Designing a minibinder against a bacterial CBS domain protein

An arginine sits in a loop of this bacterial CBS domain protein, its positive charge near both an aspartate and a lysine of the starting binder. That binder has 68 residues and meets the target with two helices and their connecting loop.

Target: MKIQEIMTKTVDWVSADTALQEAARKMKEDDVGFLPIGENDRLIGMLTDRDIVLNCVAEGKDPSTQTARDAMHEGVRYLFEDQDIEEAADNMAKNKVRRMPVVNKDKRLVGILSLGDIAAHGQQDCAGRALEEIAKAA

Starting binder: GLEELEKEYEEKLKVLRKKVEEAKEISKKNPDPYKPGKAMKFIISLIFEFADIMKIKRRIEELKAELS

Predicted complex (target, then binder):
């Protein structure tokens, strides 16, 4: 079973030049605490609501002028859409994350995979083992 | 006036700083950078509250520029 068969394909992302206030508005509208960050049609980072607080608000910087690039996490770990689900679960366990962006061979964002997606499609055992490994690191 | 805006800014900023410390503690308890926390509404509300405070700061700066 391939990642592309079960991943969430409706992914909103924003450019690295997006103002943090605008990014937070989009998080609120989409009811999510994160956004993938793109530049030149490529995934370059991830921005969370906590990134905005820690890297902008706590630093006394204006979220209307600071950008996603200024606050985002760089060095984004990602999966390829044609990888197998067990590989994905092992990768999530290793990296201690419950969600990962999914890219195509050109490193363009094509979806988001969660351990919940894996479990919902009959792969509860590998999703459960990944969650166990993540909890050990907590 | 300017003096009233400066007092409002300082009072709101003082309250917000306490909320920022709370958000830092939430981040320590939930280190997964991609996981929406159960406190997501608190964190997003904090960001917008600060954006409103920054509007007051910008208005203060405009008034000072008019006086110079």
């Amino acid at each position: 079973m391939k990642i592309q068969e079960i991943m969430t394909k409706t992914v909103d992302w924003v450019s690295a030049d997006t103002a943090l206030q605008e990014a937070a508005r989009k998080m609120k509208e989409d009811d999510v605490g994160f956004l993938p960050i793109g530049e030149n049609d490529r995934l370059i980072g991830m921005l969370t609501d906590r990134d905005i607080v820690l890297n902008c608000v706590a630093e006394g910087k204006d979220p209307s002028t600071q950008t996603a690039r200024d606050a985002m996490h760089e060095g984004v770990r990602y999966l390829f859409e044609d990888q197998d689900i067990e590989e994905a679960a092992d990768n999530m366990a290793k990296n201690k994350v419950r969600r990962m962006p999914v890219v195509n061979k050109d490193k363009r964002l094509v979806g988001i995979l969660s351990l919940g997606d894996i479990a919902a499609h009959g792969q509860q055992d590998c999703a459960g083992r990944a969650l166990e490994e993540i909890a050990k690191a907590a | 006036g300017l003096e009233e805006l400066e007092k409002e800014y300082e009072e709101k900023l003082k309250v917000l700083r306490k909320k920022v410390e709370e958000a830092k503690e939430i981040s320590k308890k939930n280190p997964d950078p991609y996981k929406p926390g159960k406190a997501m509404k608190f964190i997003i509300s904090l960001i917008f509250e600060f954006a409103d405070i920054m509007k007051i700061k910008r208005r203060i700066e405009e008034l000072k520029a008019e006086l110079s």

All structures and outcomes here are computed, with predicted interface scores standing in for measured affinities. Every substitution is made in the binder, on the working design, meaning the best so far. Three-letter names denote target residues unless marked otherwise.

Changing valine 20 to proline, in the first helix, has a strongly negative predicted effect. The valine rests against Ala58, while the variant has no reliable placement. Proline lacks a backbone amide hydrogen and probably disrupts the helix.

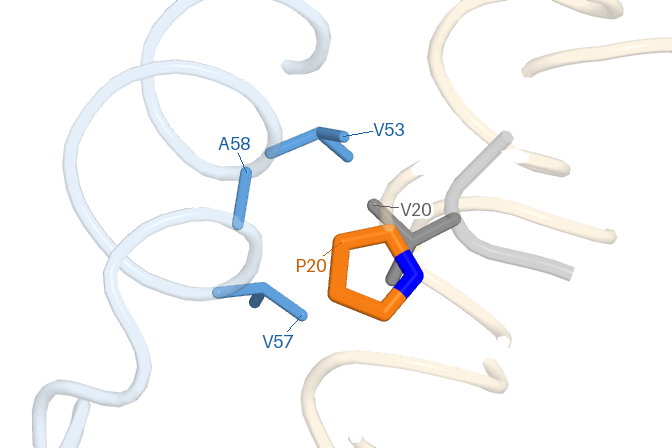
Valine 20 to proline near Val53, Val57 and Ala58, with the old side chain gray, the new one orange and target residues blue, as in all close-ups. Each close-up shows one of several predicted models, with close polar atoms joined by dashes; the text follows the consensus of the predictions, so the two can differ.

Lysine 24 to arginine, isoleucine 26 to serine and lysine 35 to phenylalanine together rank about level with the start. Arginine keeps the lysine's contact with Leu54, serine grazes Arg50, and phenylalanine lies against Arg98, the loop arginine. The binder's Arg58 loses its hydrogen bond to Ser64.

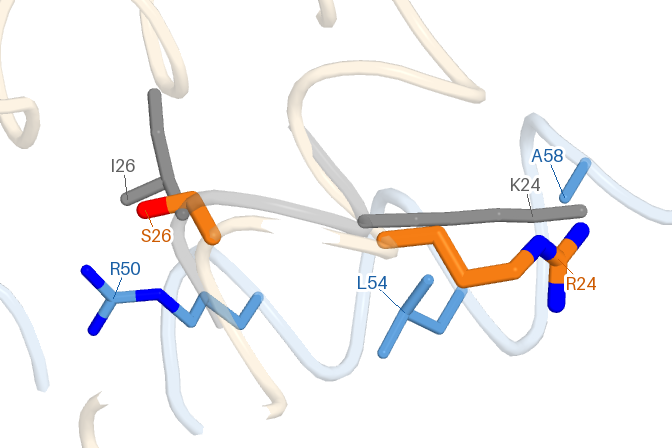
Lysine 24 to arginine and isoleucine 26 to serine, with Arg50, Leu54 and Ala58.

With leucine 46 to phenylalanine, in the second helix, the design ranks far worse. Leucine meets Val53, and the rigid ring may be too bulky there, since no convincing complex emerges.

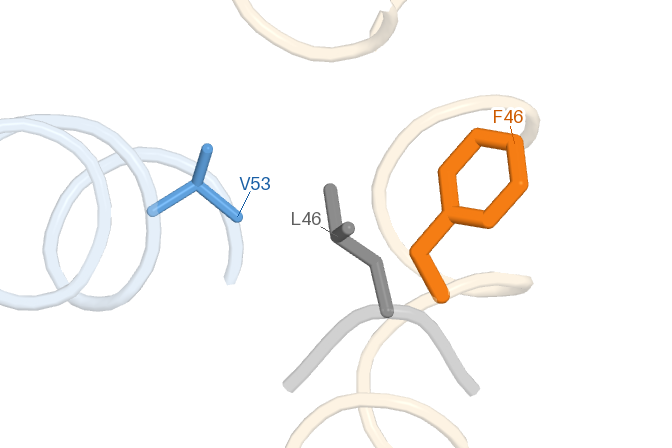
Leucine 46 to phenylalanine beside Val53.

A design combining alanine 23 to serine, tyrosine 34 to phenylalanine and arginine 58 to serine underperforms in silico. Position 23 still skims Val53, and the ring at 34 stays against Met46 and Arg99. Position 58 gives up its salt bridge to Asp62 and hydrogen bond to Ser64, a plausible but unisolated cause.

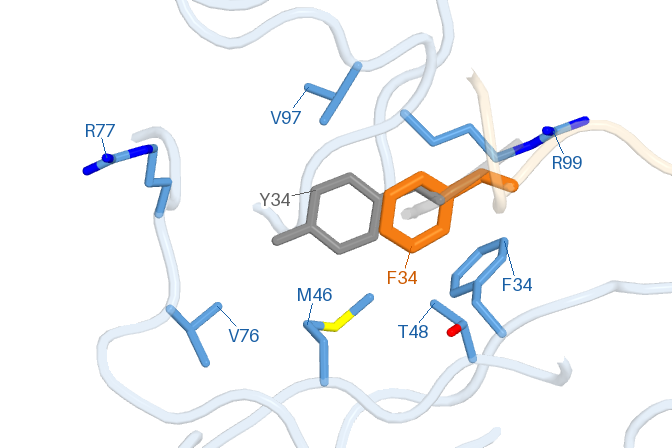
Tyrosine 34 to phenylalanine among the target's Phe34, Met46, Thr48 and Arg99.

Lysine 35 to serine, alone in the loop, is superior by the score. Lysine holds a positive charge near Arg98, whereas serine only brushes Arg98 and Arg99, and the binder's Tyr34 now reaches Thr48. Relief of repulsion probably helps, although the earlier phenylalanine, in mixed company, brought no net gain. This becomes the working design.

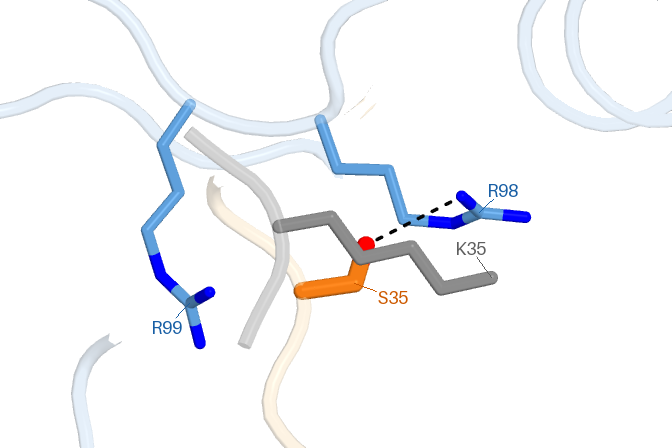
Lysine 35 to serine near Arg98 and Arg99.

Methionine 40 to glutamate, phenylalanine 48 to tyrosine and arginine 58 to lysine rank much worse together. Methionine's cover over Asp31, Val32 and Gly33 gives way to a backbone hydrogen bond with Asp49. Tyrosine leaves Gln21 and Ala24 and bonds to the Arg25 backbone, while lysine drops the Asp62 salt bridge. The new bonds apparently cannot offset the losses.

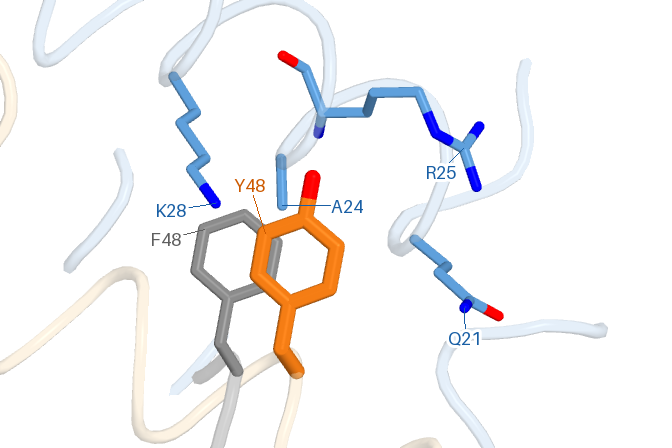
Phenylalanine 48 to tyrosine with Gln21, Ala24, Arg25 and Lys28.

The predicted effect of valine 20 to isoleucine, lysine 24 to glutamate and phenylalanine 48 to tyrosine is sharply negative. The original residues touch Ala58, Leu54 and the helix around Ala24, respectively. The variant's position is too uncertain to show which change matters.

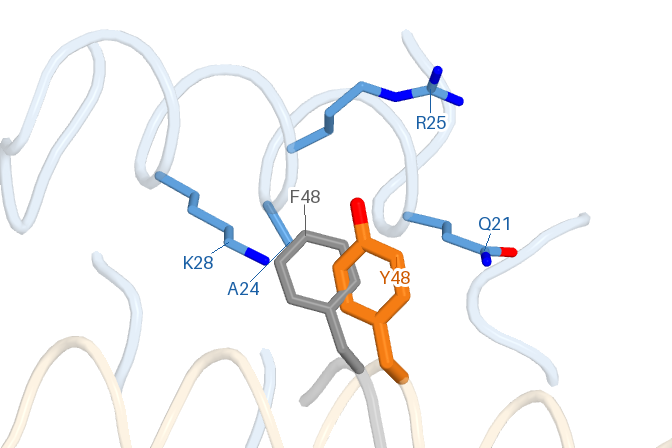
Phenylalanine 48 to tyrosine beside Gln21, Ala24, Arg25 and Lys28.

Aspartate 32 to glycine, proline 33 to alanine and isoleucine 47 to glutamate make a greatly inferior design by the score. No dependable arrangement is found. Losing the aspartate's salt bridge to Arg98 and the proline beside Arg50 may loosen the loop, while glutamate brings charge toward nonpolar Ala24, Ile52 and Val53.

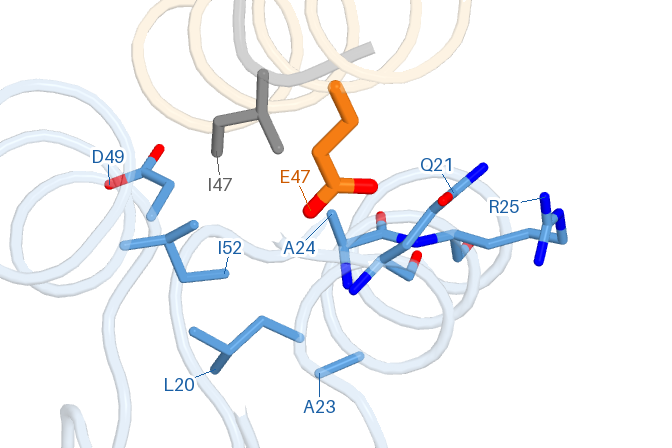
Isoleucine 47 to glutamate, laid onto the earlier pose, near Ala24, Asp49 and Ile52.

Proline 31 to leucine, proline 36 to phenylalanine and phenylalanine 50 to aspartate underperform in silico. Both new loop residues make only glancing contact, and aspartate puts a charge against Val57 and Pro63, where the ring used to lie. The binder shifts, and its Asp32 loses the hydrogen bond to the Arg98 backbone. Any of these changes could contribute.

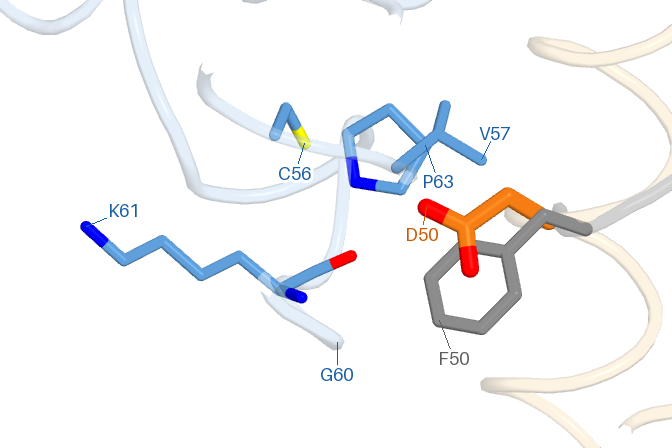
Phenylalanine 50 to aspartate near Val57, Gly60 and Pro63.

Aspartate 32 to leucine, methionine 40 to leucine and isoleucine 44 to alanine rank far worse. The model cannot place this binder with confidence. Leucine cannot form the salt bridge to Arg98, and alanine offers Met27 and Lys28 less surface than isoleucine, but the causes remain entangled.

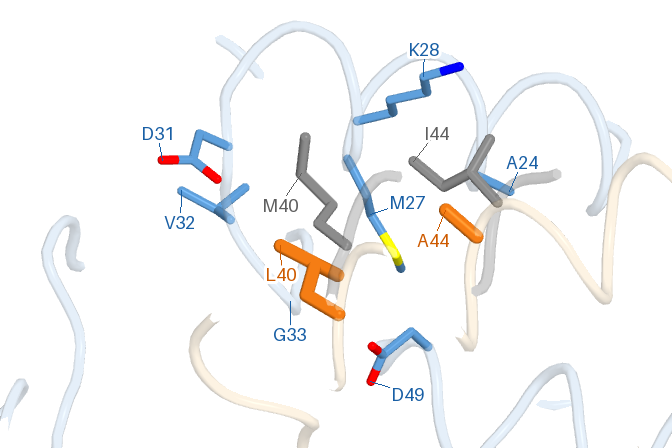
Methionine 40 to leucine and isoleucine 44 to alanine, with Met27, Lys28, Asp31 and Val32.

For glutamate 62 to alanine, the predicted effect is neutral. Neither side chain, late in the second helix, makes lasting contact with the target.

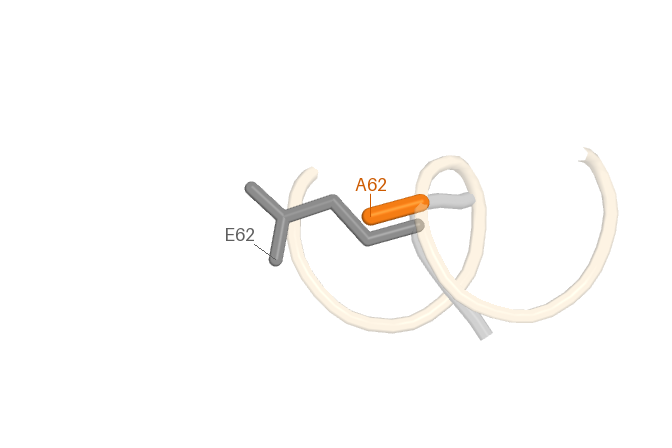
Glutamate 62 to alanine, with no target residue close enough to draw.

Tyrosine 34 to glutamate, alanine 39 to glutamate and glutamate 62 to alanine outperform the working design in silico. Position 34 surrenders its broad contact around Met46 and Arg99 and just grazes Arg98, while position 39, previously unengaged, forms a salt bridge with Arg50. With the change at 62 neutral alone, added negative charge near these arginines is the likely explanation. All three substitutions carry forward.

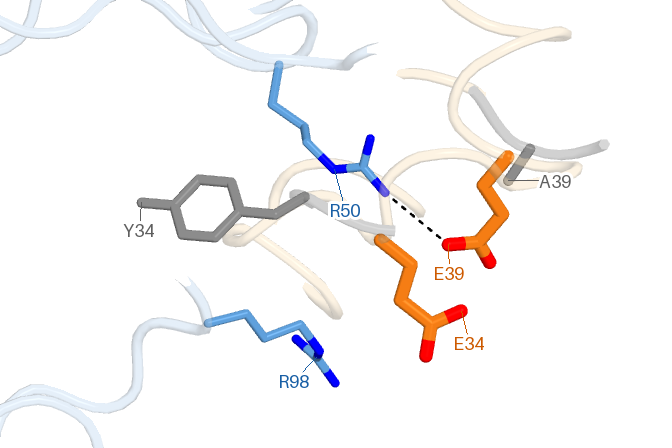
Tyrosine 34 to glutamate and alanine 39 to glutamate near Arg50 and Arg98, with the old binder laid onto the new pose.

Isoleucine 26 to glutamate, aspartate 32 to leucine and methionine 54 to arginine have a large negative predicted effect. The aspartate's bonds to Arg98 are again at stake, as are methionine's contact with Asp62 and isoleucine's slight one with Arg50. Without a trustworthy structure, the cause stays open.

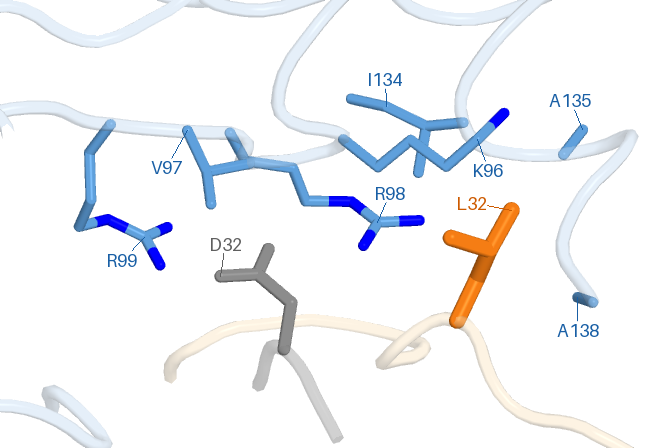
Aspartate 32 to leucine, laid onto the earlier pose, near Val97, Arg98 and Arg99.

Serine 27 to isoleucine, in the first helix, leaves the ranking about unchanged. The larger side chain adds Val53 to its contacts with Arg50 and Leu54, but the binder's Ala23 and Lys24 lose theirs, perhaps cancelling the gain.

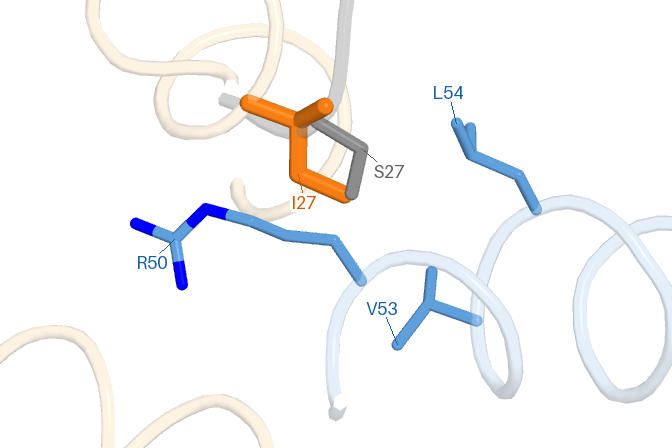
Serine 27 to isoleucine with Arg50, Val53 and Leu54.

Serine 27 to isoleucine, glutamate 34 to tyrosine and phenylalanine 50 to glutamine together rank better. Isoleucine lies against Arg50 and Leu54. The restored tyrosine settles among Met46, Thr48, Val97 and Arg99 and hydrogen bonds to His73. Glutamine keeps the ring's contacts with Val57 and Pro63 and bonds to the Lys61 backbone. These polar bonds may help, though neither is isolated. This is the new working design.

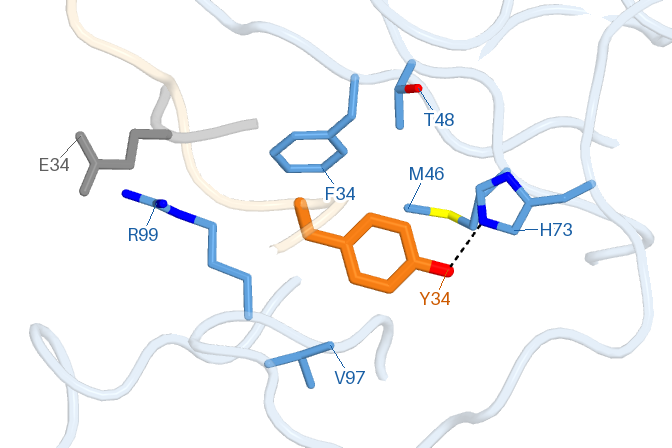
Glutamate 34 to tyrosine among Met46, Thr48, His73 and Arg99, with the old binder laid onto the new pose.

Aspartate 32 to alanine, proline 36 to glutamate and isoleucine 43 to leucine come out roughly even by the score. Alanine loses the salt bridge to Arg98, but glutamate supplies one from position 36, possibly compensating. Leucine extends from Asp49 to Arg50 and Val53. The working design stays.

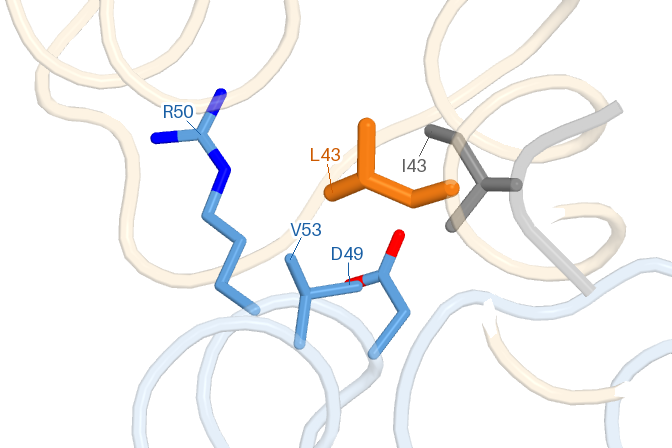
Isoleucine 43 to leucine beside Asp49, Arg50 and Val53.

Methionine 40 to alanine makes little difference in silico. Contact with Asp31, Val32 and Gly33 disappears, while the binder's Ile44 picks up Asp49 and its Leu46 regains Val53. Methionine seems dispensable here.

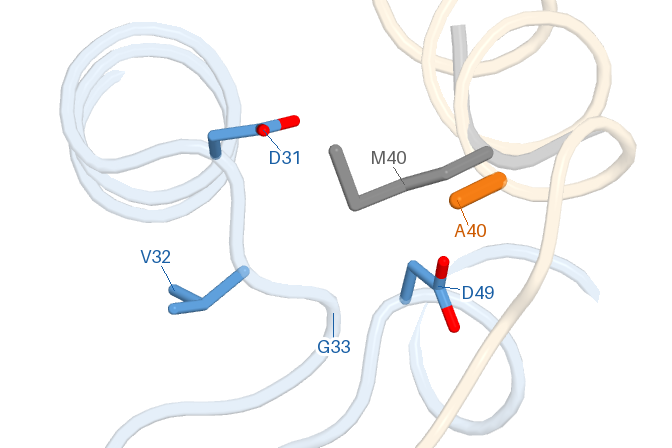
Methionine 40 to alanine near Asp31, Val32, Gly33 and Asp49.

Methionine 40 to glycine, isoleucine 43 to alanine and phenylalanine 48 to leucine prove inferior by the score. Alanine still meets Asp49, but leucine only skims Gln21, Ala24 and Arg25, where the ring sat snugly. Three smaller side chains probably underfill the interface, and glycine may also destabilize the helix.

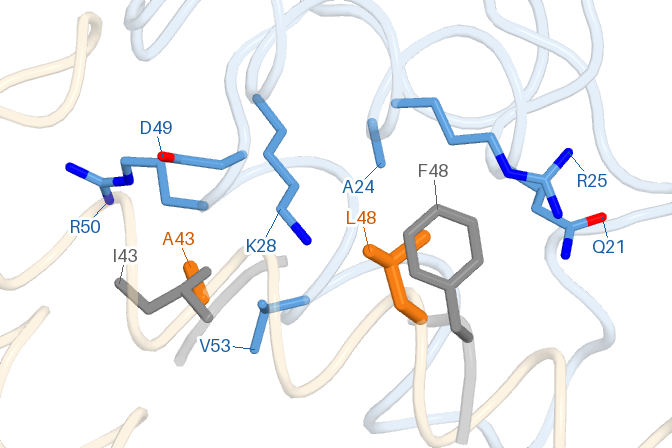
Phenylalanine 48 to leucine and isoleucine 43 to alanine, with Gln21, Ala24, Arg25 and Asp49.

On its own, isoleucine 47 to glutamate has a negative predicted effect. Glutamate keeps isoleucine's neighbors, Ala24, Ile52 and Pro63, and adds Gln21, but finds no salt bridge. Placing an unpaired charge in this largely nonpolar patch is probably costly.

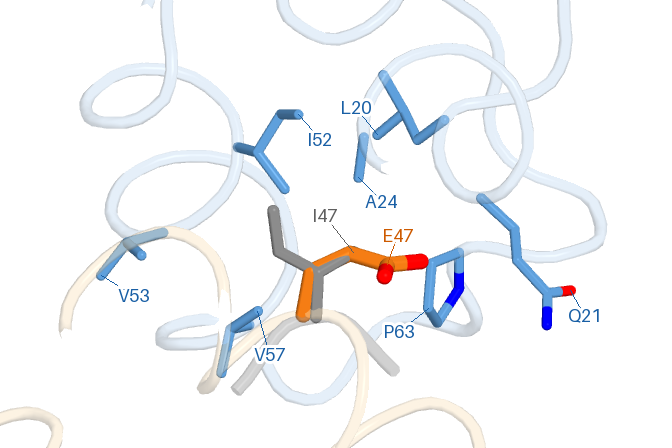
Isoleucine 47 to glutamate among Gln21, Ala24, Ile52 and Pro63.

The best design overall carries serine 27 to isoleucine, lysine 35 to serine, alanine 39 to glutamate, phenylalanine 50 to glutamine and glutamate 62 to alanine. It ranks far better than the start, with a confidently predicted interface, although the Arg50 salt bridge from position 39 no longer appears.

Final binder: GLEELEKEYEEKLKVLRKKVEEAKEIIKKNPDPYSPGKEMKFIISLIFEQADIMKIKRRIEALKAELS

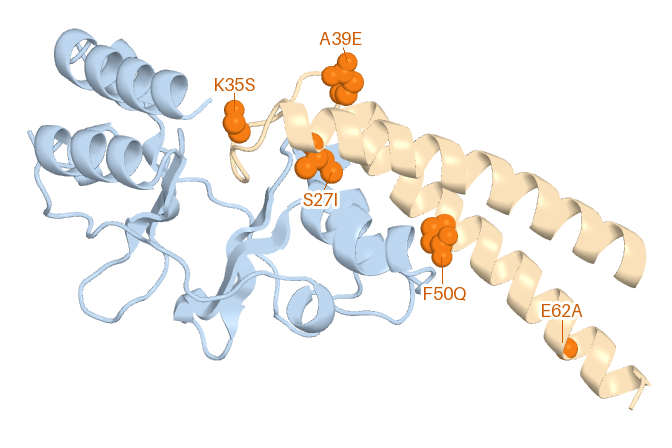
The final complex, with the target pale blue, the binder pale orange and side chains that differ from the start as orange spheres.

In the binder's loop, the predictions favor an acidic partner for Arg98, at position 32 or possibly 36, and serine over lysine at 35. Tyrosine at 34 covers the surface around Met46 and Arg99, though glutamate there also features in an improved design.

Along the helices, they favor nonpolar residues: valine at 20 against Ala58, isoleucine at 47 against Ala24 and Ile52, and leucine at 46. Evidence from combined substitutions also supports phenylalanine at 48 near Arg25, glutamine at 50 near Lys61 and arginine at 58 paired with Asp62. Positions 27, 40 and 62 tolerate some change. The clearest things to avoid are proline at 20, a bulky ring at 46 and a negative charge at 47.